Q: The target is an ABC transporter domain-containing protein, with this sequence: MLEINNLCSGYRGVQVLNEVSLNVPKGEIITLIGANGAGKTTMMRTLSGTVETMSGTILFQGKPIEFRPTHYRVEKGLIHCPEGRELFPNMTVEENLLLGAYTIKTKDKIRENFEKVYNVFPRLYERKSQRAGTLSGGEQQMCAIGRGVMADPKLLILDEPSLGLSPKLTEEMFVLIMQINQTLKTTILLVEQKVADTLEIATYGYVLQTGRIVAEGPAAELKNNSIIHKAYLGI

The starting minibinder is: MDIWDIYDMEQGKFNEEKVDQASEGFLKDLLEFFKQLKKLDEEYYEETDDEDYKEKFKREVEIFKKGIELIESKL

Modelled complex:
């Protein structure tokens, strides 16, 4: 689905990402782990097309995209759910979800996408007529992810979806992310700072530190790797 | 109120009667949404070299501009 090879990118001649390589196979949940300042935001902006690729390649569905405009990548199904994406508080849950489908041209396809979202997020269906501003923080984050699903993604990039959630809501959120992947077969790149629950649902992970991949492996091995514990815990 | 009752995506038209019936809070949120879409399409217009996409984004910008003006006139 996504293949990144020796990617270098940054701002105004300052390189932030240094020869980053990673793979997101079709139908899998892959995680990119890193602390603030590791380069996660620059990675997301480079994939979205708002930060220029200095060198390396980005293949999306087998086609180079590193020099394609942002609208091309979105149209091809590269969908980024950014950190802290705010809902429209005076619109209902259903109205906020519908806004995610603004590029979808037919009512039949929009209806199909609503069915997908409500199948995975039954709590959103229960509250579909409720104003988004009255939802809990966890429910608002579920609605924001559901809005991303309404865009019919080929690759869904989730940017710190557990940020600010209680441990219980974080667990519920990761169960729902796994259900999106398993029920809808959506390919997911899960970008997170704190890792324990993330590695329970991902199949493979990458640790980003100071613009470089410093560790990678199957999620089960990554949990138990002492080098990764040292890098992840900040020594 | 369903946002797509107000804006017909297939025809690129606003239903002025539905806009008149909507609450002030809903219209403020809808206004912000259309401002974001207009800004996004303006950025896409500048970014693309494809003539068909340039025409598409230009047309969409004008549609959202008319919708913004309509909503602002009701607030």
């Amino acid at each position: 689905m996504l293949e990144i090879n020796n990617l270098c990118s940054g701002y105004r001649g300052v390189q932030v990402l240094n020869e980053v390589s990673l793979n997101v196979p079709k139908g899998e949940i892959i995680t990119l782990i890193g602390a603030n300042g590791a380069g996660k935001t620059t990675m997301m902006r480079t994939l979205s097309g708002t930060v220029e690729t200095m060198s390396g390649t980005i293949l999306f569905q087998g086609k180079p995209i590193e020099f394609r405009p942002t609208h091309y990548r979105v149209e091809k199904g590269l969908i980024h759910c950014p950190e802290g994406r705010e809902l429209f508080p005076n619109m209902t849950v259903e109205e906020n979800l519908l806004l995610g489908a603004y590029t979808i041209k037919t009512k039949d396809k929009i209806r199909e996408n609503f069915e997908k979202v409500y199948n995975v997020f039954p709590r959103l269906y229960e509250r579909k007529s409720q104003r988004a501003g009255t939802l809990s923080g966890g429910e608002q984050q579920m609605c924001a992810i559901g809005r991303g699903v309404m865009a019919d993604p080929k690759l869904l990039i989730l940017d710190e979806p557990s940020l600010g959630l209680s441990p219980k809501l974080t667990e519920e959120m990761f169960v729902l992310i796994m259900q999106i992947n398993q029920t809808l077969k959506t390919t997911i790149l899960l970008v997170e700072q704190k890792v324990a629950d993330t590695l329970e649902i991902a199949t493979y992970g990458y640790v980003l530190q100071t613009g470089r991949i410093v560790a990678e492996g199957p999620a089960a091995e990554l949990k138990n790797n002492s080098i990764i514990h040292k890098a992840y815990l900040g020594i | 109120m369903d946002i797509w009752d107000i804006y017909d995506m297939e025809q690129g038209k606003f239903n002025e009667e539905k806009v008149d019936q909507a609450s002030e809070g809903f219209l403020k949120d809808l206004l912000e949404f259309f401002k974001q879409l207009k800004k996004l399409d303006e950025e896409y217009y500048e970014e693309t070299d494809d003539e068909d996409y340039k025409e598409k984004f230009k047309r969409e910008v004008e549609i959202f501009k008319k919708g913004i003006e309509l909503i602002e006139s009701k607030l």

Every structure and binding effect discussed here is computed rather than measured.

Round 1 swaps Y to L at position 44, in the binder's third helix, where the tyrosine rests against the target's T70 and H71. What happens?

A: The swap is predicted to be strongly deleterious, and the starting design remains the incumbent. The variant cannot be placed reliably on the target. Leucine probably lacks the reach and flat face that let tyrosine cover this patch.

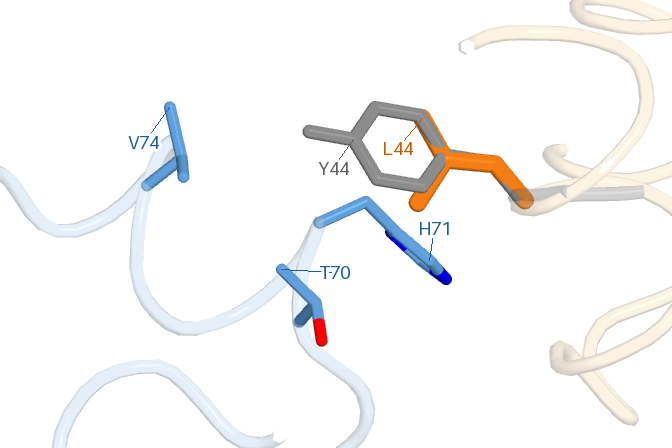
Y to L at position 44 is overlaid near target T70, H71 and V74, with the old side chain gray, the new one orange and target residues blue. These views use one predicted model apiece and draw its polar contacts as dashes; some don't hold up in repeat predictions, and the text doesn't count them.

Q: Round 2 swaps D to H at position 41, a third-helix site with no consistent target contact. How does it fare?

A: It ranks higher and becomes the incumbent. H41 grazes the target's Y102, while the binder's T48 loses its hydrogen bond to target H71. A mostly neutral ring may suit the tyrosine's surroundings better than a carboxylate, though so light a contact is thin evidence.

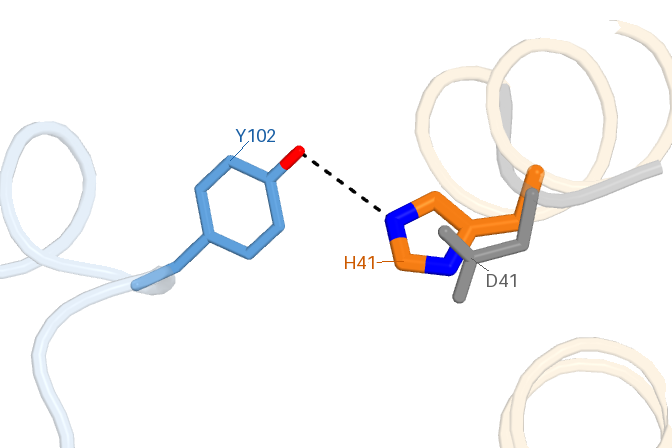
D to H at position 41 is shown with target Y102.

Q: Round 3 swaps E to K at position 47, late in the third helix. The glutamate lies against target P69 and T70, hydrogen bonding to T70's side chain and backbone. What does reversing the charge do?

A: It is predicted to be neutral, so E47 stays. Lysine only skims target G49, T50 and P69. The glutamate's hydrogen bonds appear dispensable, at least with a flexible, charged replacement.

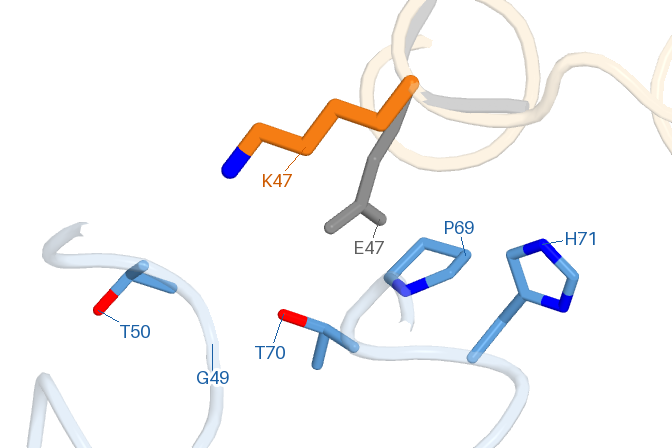
E to K at position 47 is shown with target G49, T50, P69, T70 and H71.

Q: Round 4 swaps I to L at position 71 of the binder, a fourth-helix residue away from the interface. What is the result?

A: The calculation favors it, and L71 joins H41 in the incumbent. Leucine is also clear of the target, so contacts do not explain the gain. Its greater helix propensity might steady the binder.

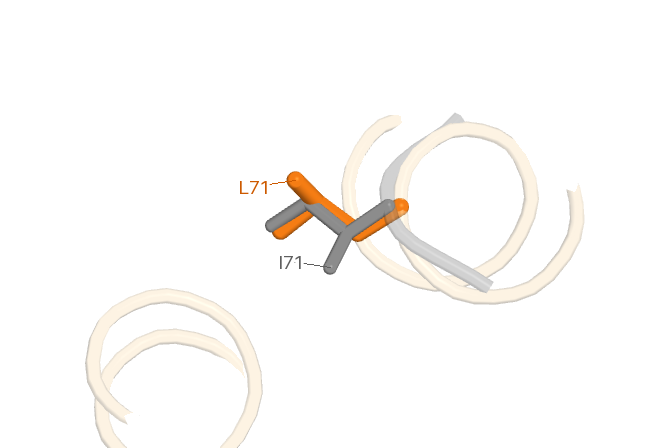
I to L at position 71 is shown, with no target residue close enough to draw.

Q: Round 5 swaps S to P at position 23, a binder loop residue with no regular target contact. Where does it rank?

A: It ranks lower and is dropped. Proline does not engage the target either. Its rigid backbone may distort the approach to the third helix, which carries much of the interface.

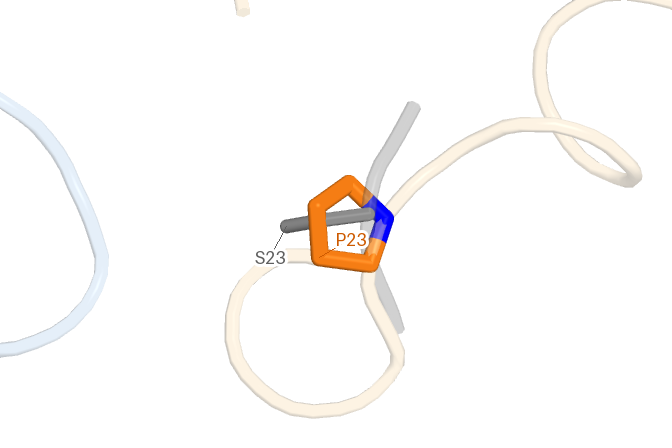
S to P at position 23 is shown, with no target residue within drawing range.

Q: Round 6 swaps F to D at position 33. This third-helix ring nestles among target F88, L99 and Y102. What follows?

A: The calculation strongly disfavors it, and F33 is retained. No dependable bound arrangement emerges. Aspartate presumably leaves a gap and puts a charge among hydrophobic side chains that cannot compensate for it.

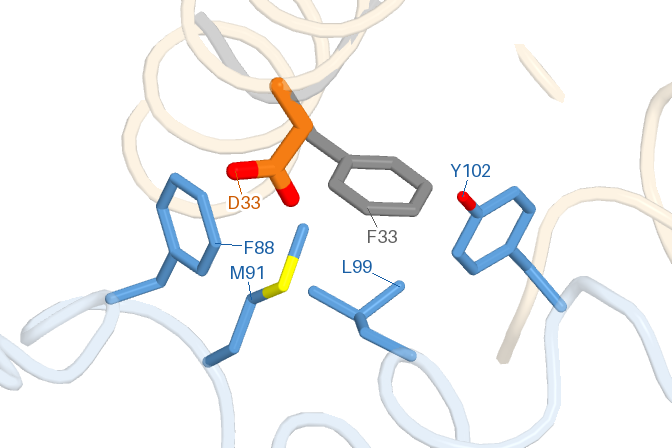
F to D at position 33 is overlaid near target F88, M91, L99 and Y102.

Q: Round 7 swaps D to W at position 29, a turn earlier in that helix. The aspartate sits against target F88, N90 and M91, hydrogen bonding to N90's side chain and the backbone of N90 and M91. How does tryptophan do?

A: It ranks far lower, so D29 stays. The variant's position on the target is uncertain. A small carboxylate can accept hydrogen bonds from the loop's backbone, which a bulky indole probably cannot reproduce.

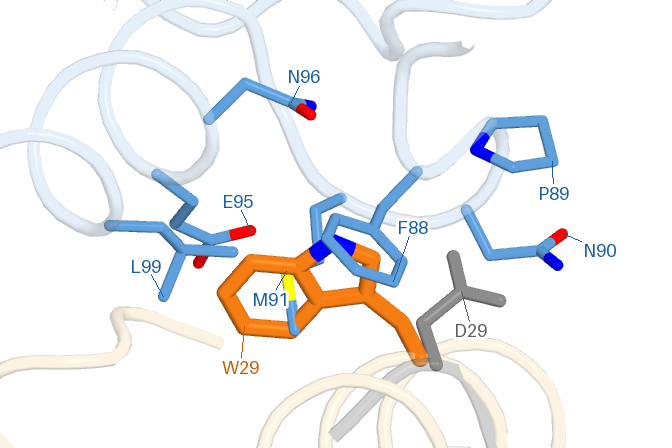
D to W at position 29 is overlaid near target F88, P89, N90, M91, E95, N96 and L99.

Q: Round 8 swaps F to L at position 57, in the fourth helix, where the ring leans on target H71. What is predicted?

A: A strongly deleterious effect, leaving the incumbent unchanged. L57 has no lasting contact with the target. As at position 44, leucine seems a poor substitute for an aromatic ring beside this histidine.

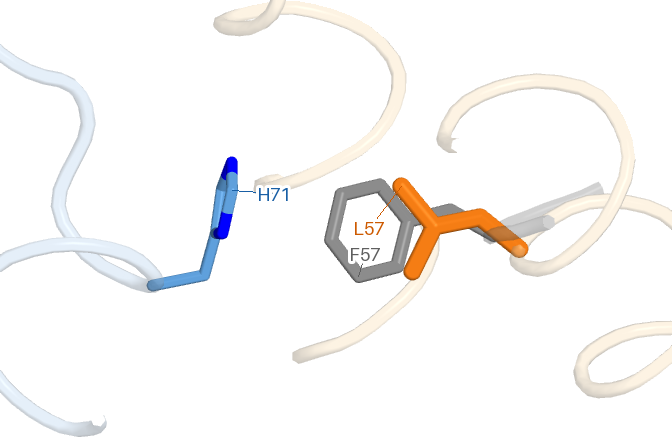
F to L at position 57 is shown with target H71.

Q: Round 9 swaps G to V at position 25, early in the third helix, where glycine just brushes target N90. How does that go?

A: It is heavily disfavored by the calculation and is discarded. Valine presses against N90, and binder M9 gains contact with target Y102. However, binder D29 loses its hydrogen bond to N90's side chain, and binder M1 its backbone hydrogen bond to target E95. The added bulk may crowd the target loop.

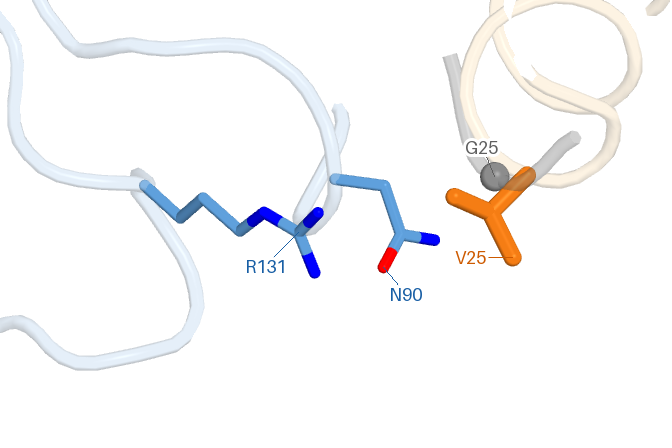
G to V at position 25 is shown with target N90 and R131.

Q: Round 10 swaps G to Q at position 25, the same glycine beside target N90. What comes of it?

A: This also ranks far lower, and glycine stays. Q25 both touches N90 and hydrogen bonds to it, to no predicted advantage. Since a nonpolar and a polar side chain both fare badly, limited room is the likeliest explanation.

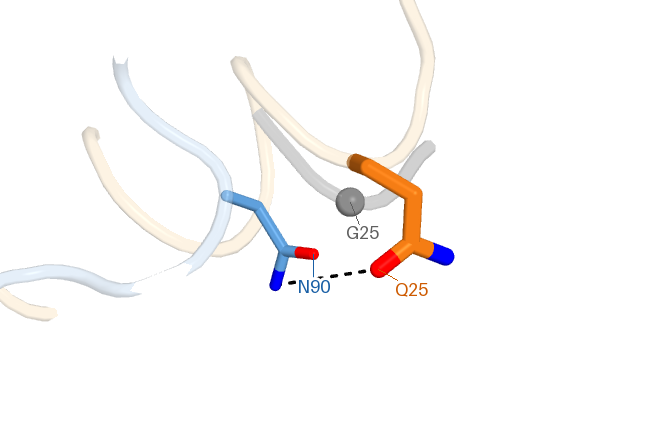
G to Q at position 25 is shown with target N90.

Q: Round 11 swaps K to D at position 13, in a binder loop that has no steady hold on the target at this site. What is the effect?

A: The swap is predicted to be neutral and is not kept. Aspartate likewise finds no target partner, so the charge here seems to matter little.

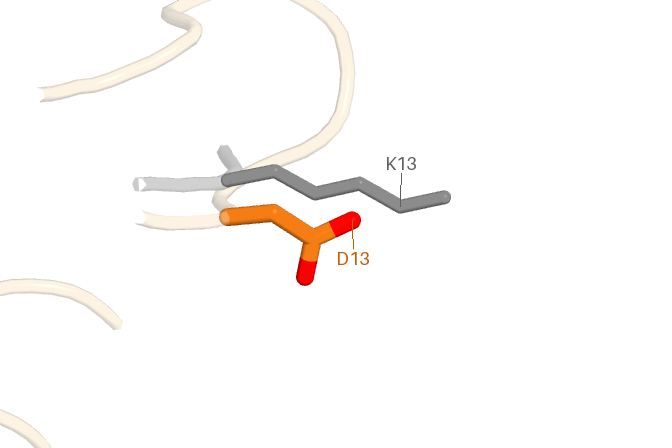
K to D at position 13 is shown, with no target residue near enough to include.

Q: Round 12 swaps D to M at position 29, the aspartate hydrogen bonded to target N90 and M91. How does methionine compare with the incumbent?

A: It is predicted to be highly deleterious and is set aside. Again there is no trustworthy model of the complex. Methionine is slimmer and more flexible than tryptophan, which suggests that the shared problem is losing the short, polar anchor.

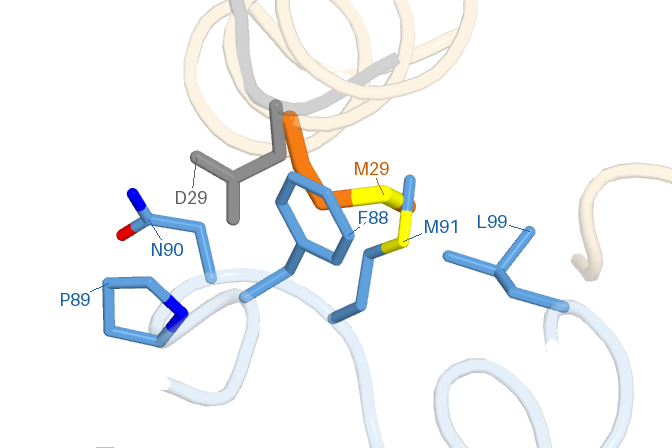
D to M at position 29 is overlaid near target F88, P89, N90, M91 and L99.

Q: Round 13 swaps L to F at position 40, a third-helix residue in glancing contact with target Y102. What does the ring do?

A: The variant ranks much lower, so L40 remains. F40 reaches target T70 and H71, binder Y44 gains contact with target P69, and binder K56 forms a salt bridge with target E75. Meanwhile, binder E47 loses its hydrogen bonds to T70, and binder Y53 comes away from H71. The extra ring probably disrupts an already well-filled patch.

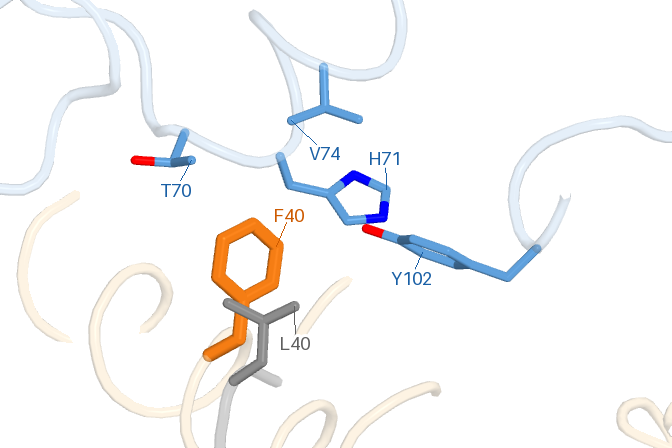
L to F at position 40 is shown with target T70, H71, V74 and Y102.

Q: Round 14 swaps D to E at position 20, a second-helix residue outside the interface. How does it rank?

A: About level with the incumbent, which keeps D20. Glutamate also stays off the target, and a slightly longer side chain of the same charge presumably changes little.

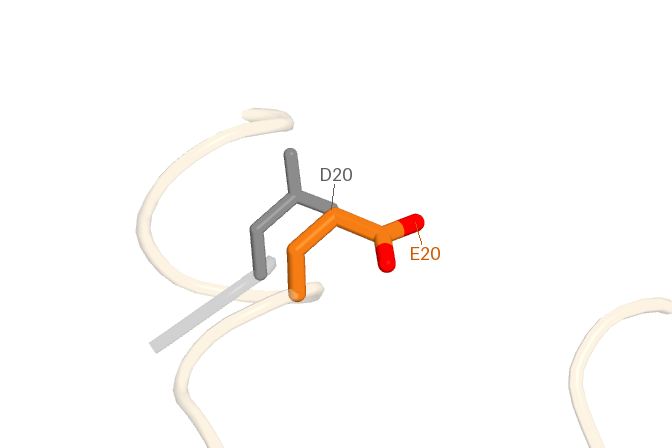
D to E at position 20 is shown, with no target residue close enough to appear.

Q: Round 15 swaps E to I at position 47, the glutamate that touches target P69 and hydrogen bonds to T70. What is the verdict?

A: The calculation disfavors it, and E47 stays. Isoleucine still touches P69 and T70, without the hydrogen bonds. Lysine lacks those too and is tolerated, so the cost more likely comes from a branched, hydrophobic side chain at this polar edge.

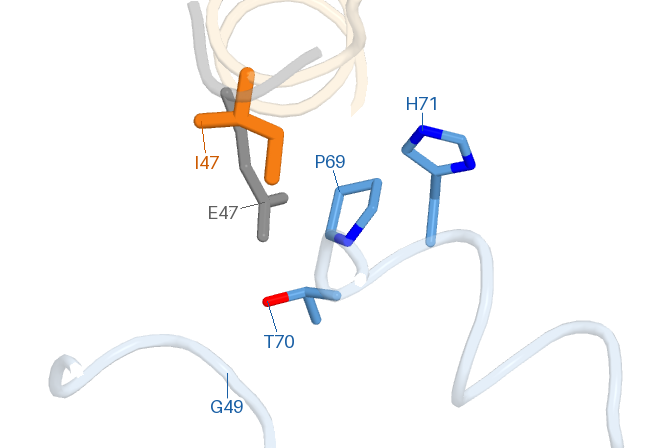
E to I at position 47 is shown with target G49, P69, T70 and H71.

Q: Round 16 swaps Y to Q at position 44, the tyrosine lying against target T70 and H71. What happens?

A: It ranks far lower, and Y44 is kept. Glutamine touches P69 and T70 and takes over binder E47's hydrogen bonds to T70, but gives up H71. Together with the leucine result, this suggests that the aromatic ring is what matters.

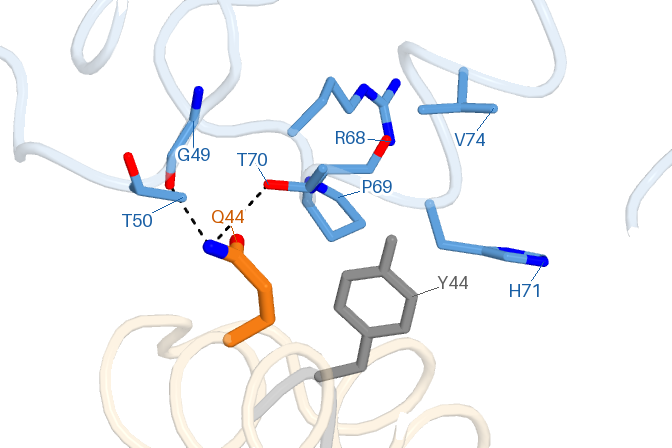
Y to Q at position 44 is shown with target G49, T50, R68, P69, T70, H71 and V74.

Q: Round 17 swaps E to L at position 10, in the first helix, where glutamate has no persistent target contact. How does it fare?

A: It is predicted to be strongly beneficial and becomes the incumbent. L10 itself only brushes target Y102, but the helix's contacts shift. Binder I3 leaves target L99 and gains E94, E95 and F114, binder W4 leaves target L98, and binder M1 loses its backbone hydrogen bond to E95. Replacing a charge with a hydrophobic side chain may let the helix settle more snugly.

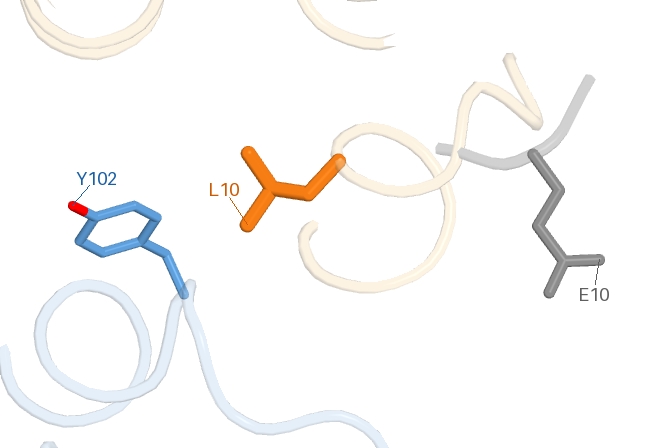
E to L at position 10 is overlaid near target Y102.

Q: Round 18 swaps L to F at position 10, where the leucine lightly touches target Y102. What is the result?

A: The effect is predicted to be neutral, so L10 stays. Phenylalanine makes fuller contact with Y102, and binder Y7 gains a hydrogen bond to the backbone of target I104. Hydrophobic character here seems to count for more than added size.

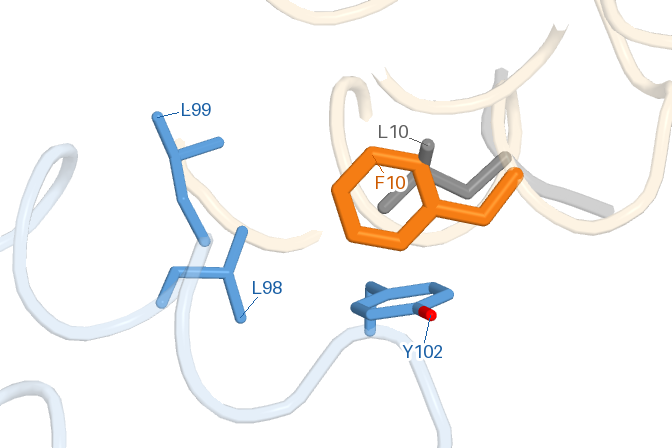
L to F at position 10 is shown with target L98, L99 and Y102.

Q: Which design is best overall?

A: The one from round 17, with L10, H41 and L71. It ranks far higher than the start and has a confidently predicted interface. Its sequence is: MDIWDIYDMLQGKFNEEKVDQASEGFLKDLLEFFKQLKKLHEEYYEETDDEDYKEKFKREVEIFKKGIELLESKL

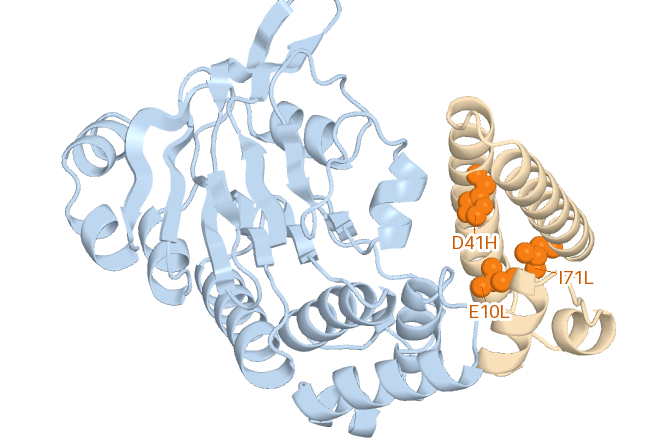
The whole final complex is shown with the target pale blue, the binder pale orange and side chains that differ from the start as orange spheres.

Q: What does this target want from a binder?

A: The predictions favor a small acidic residue at binder position 29 to hydrogen bond with the target's N90 loop, with glycine nearby at 25. They favor a large hydrophobic ring at 33 against target F88, L99 and Y102, and aromatics at 44 and 57 around target H71. Position 47 accepts glutamate or lysine.

In the first helix, they favor leucine or phenylalanine at 10. Binder I3, W4, I6 and Y7 then cover a surface including target L98, I110 and F114, although those positions are untested. Histidine at 41 and leucine at 71 also help, for less certain reasons.

The predictions argue against added bulk at 25 or 40, hydrophobic replacements at 29, an acid at 33, losing the rings at 44 or 57, isoleucine at 47 and proline at 23.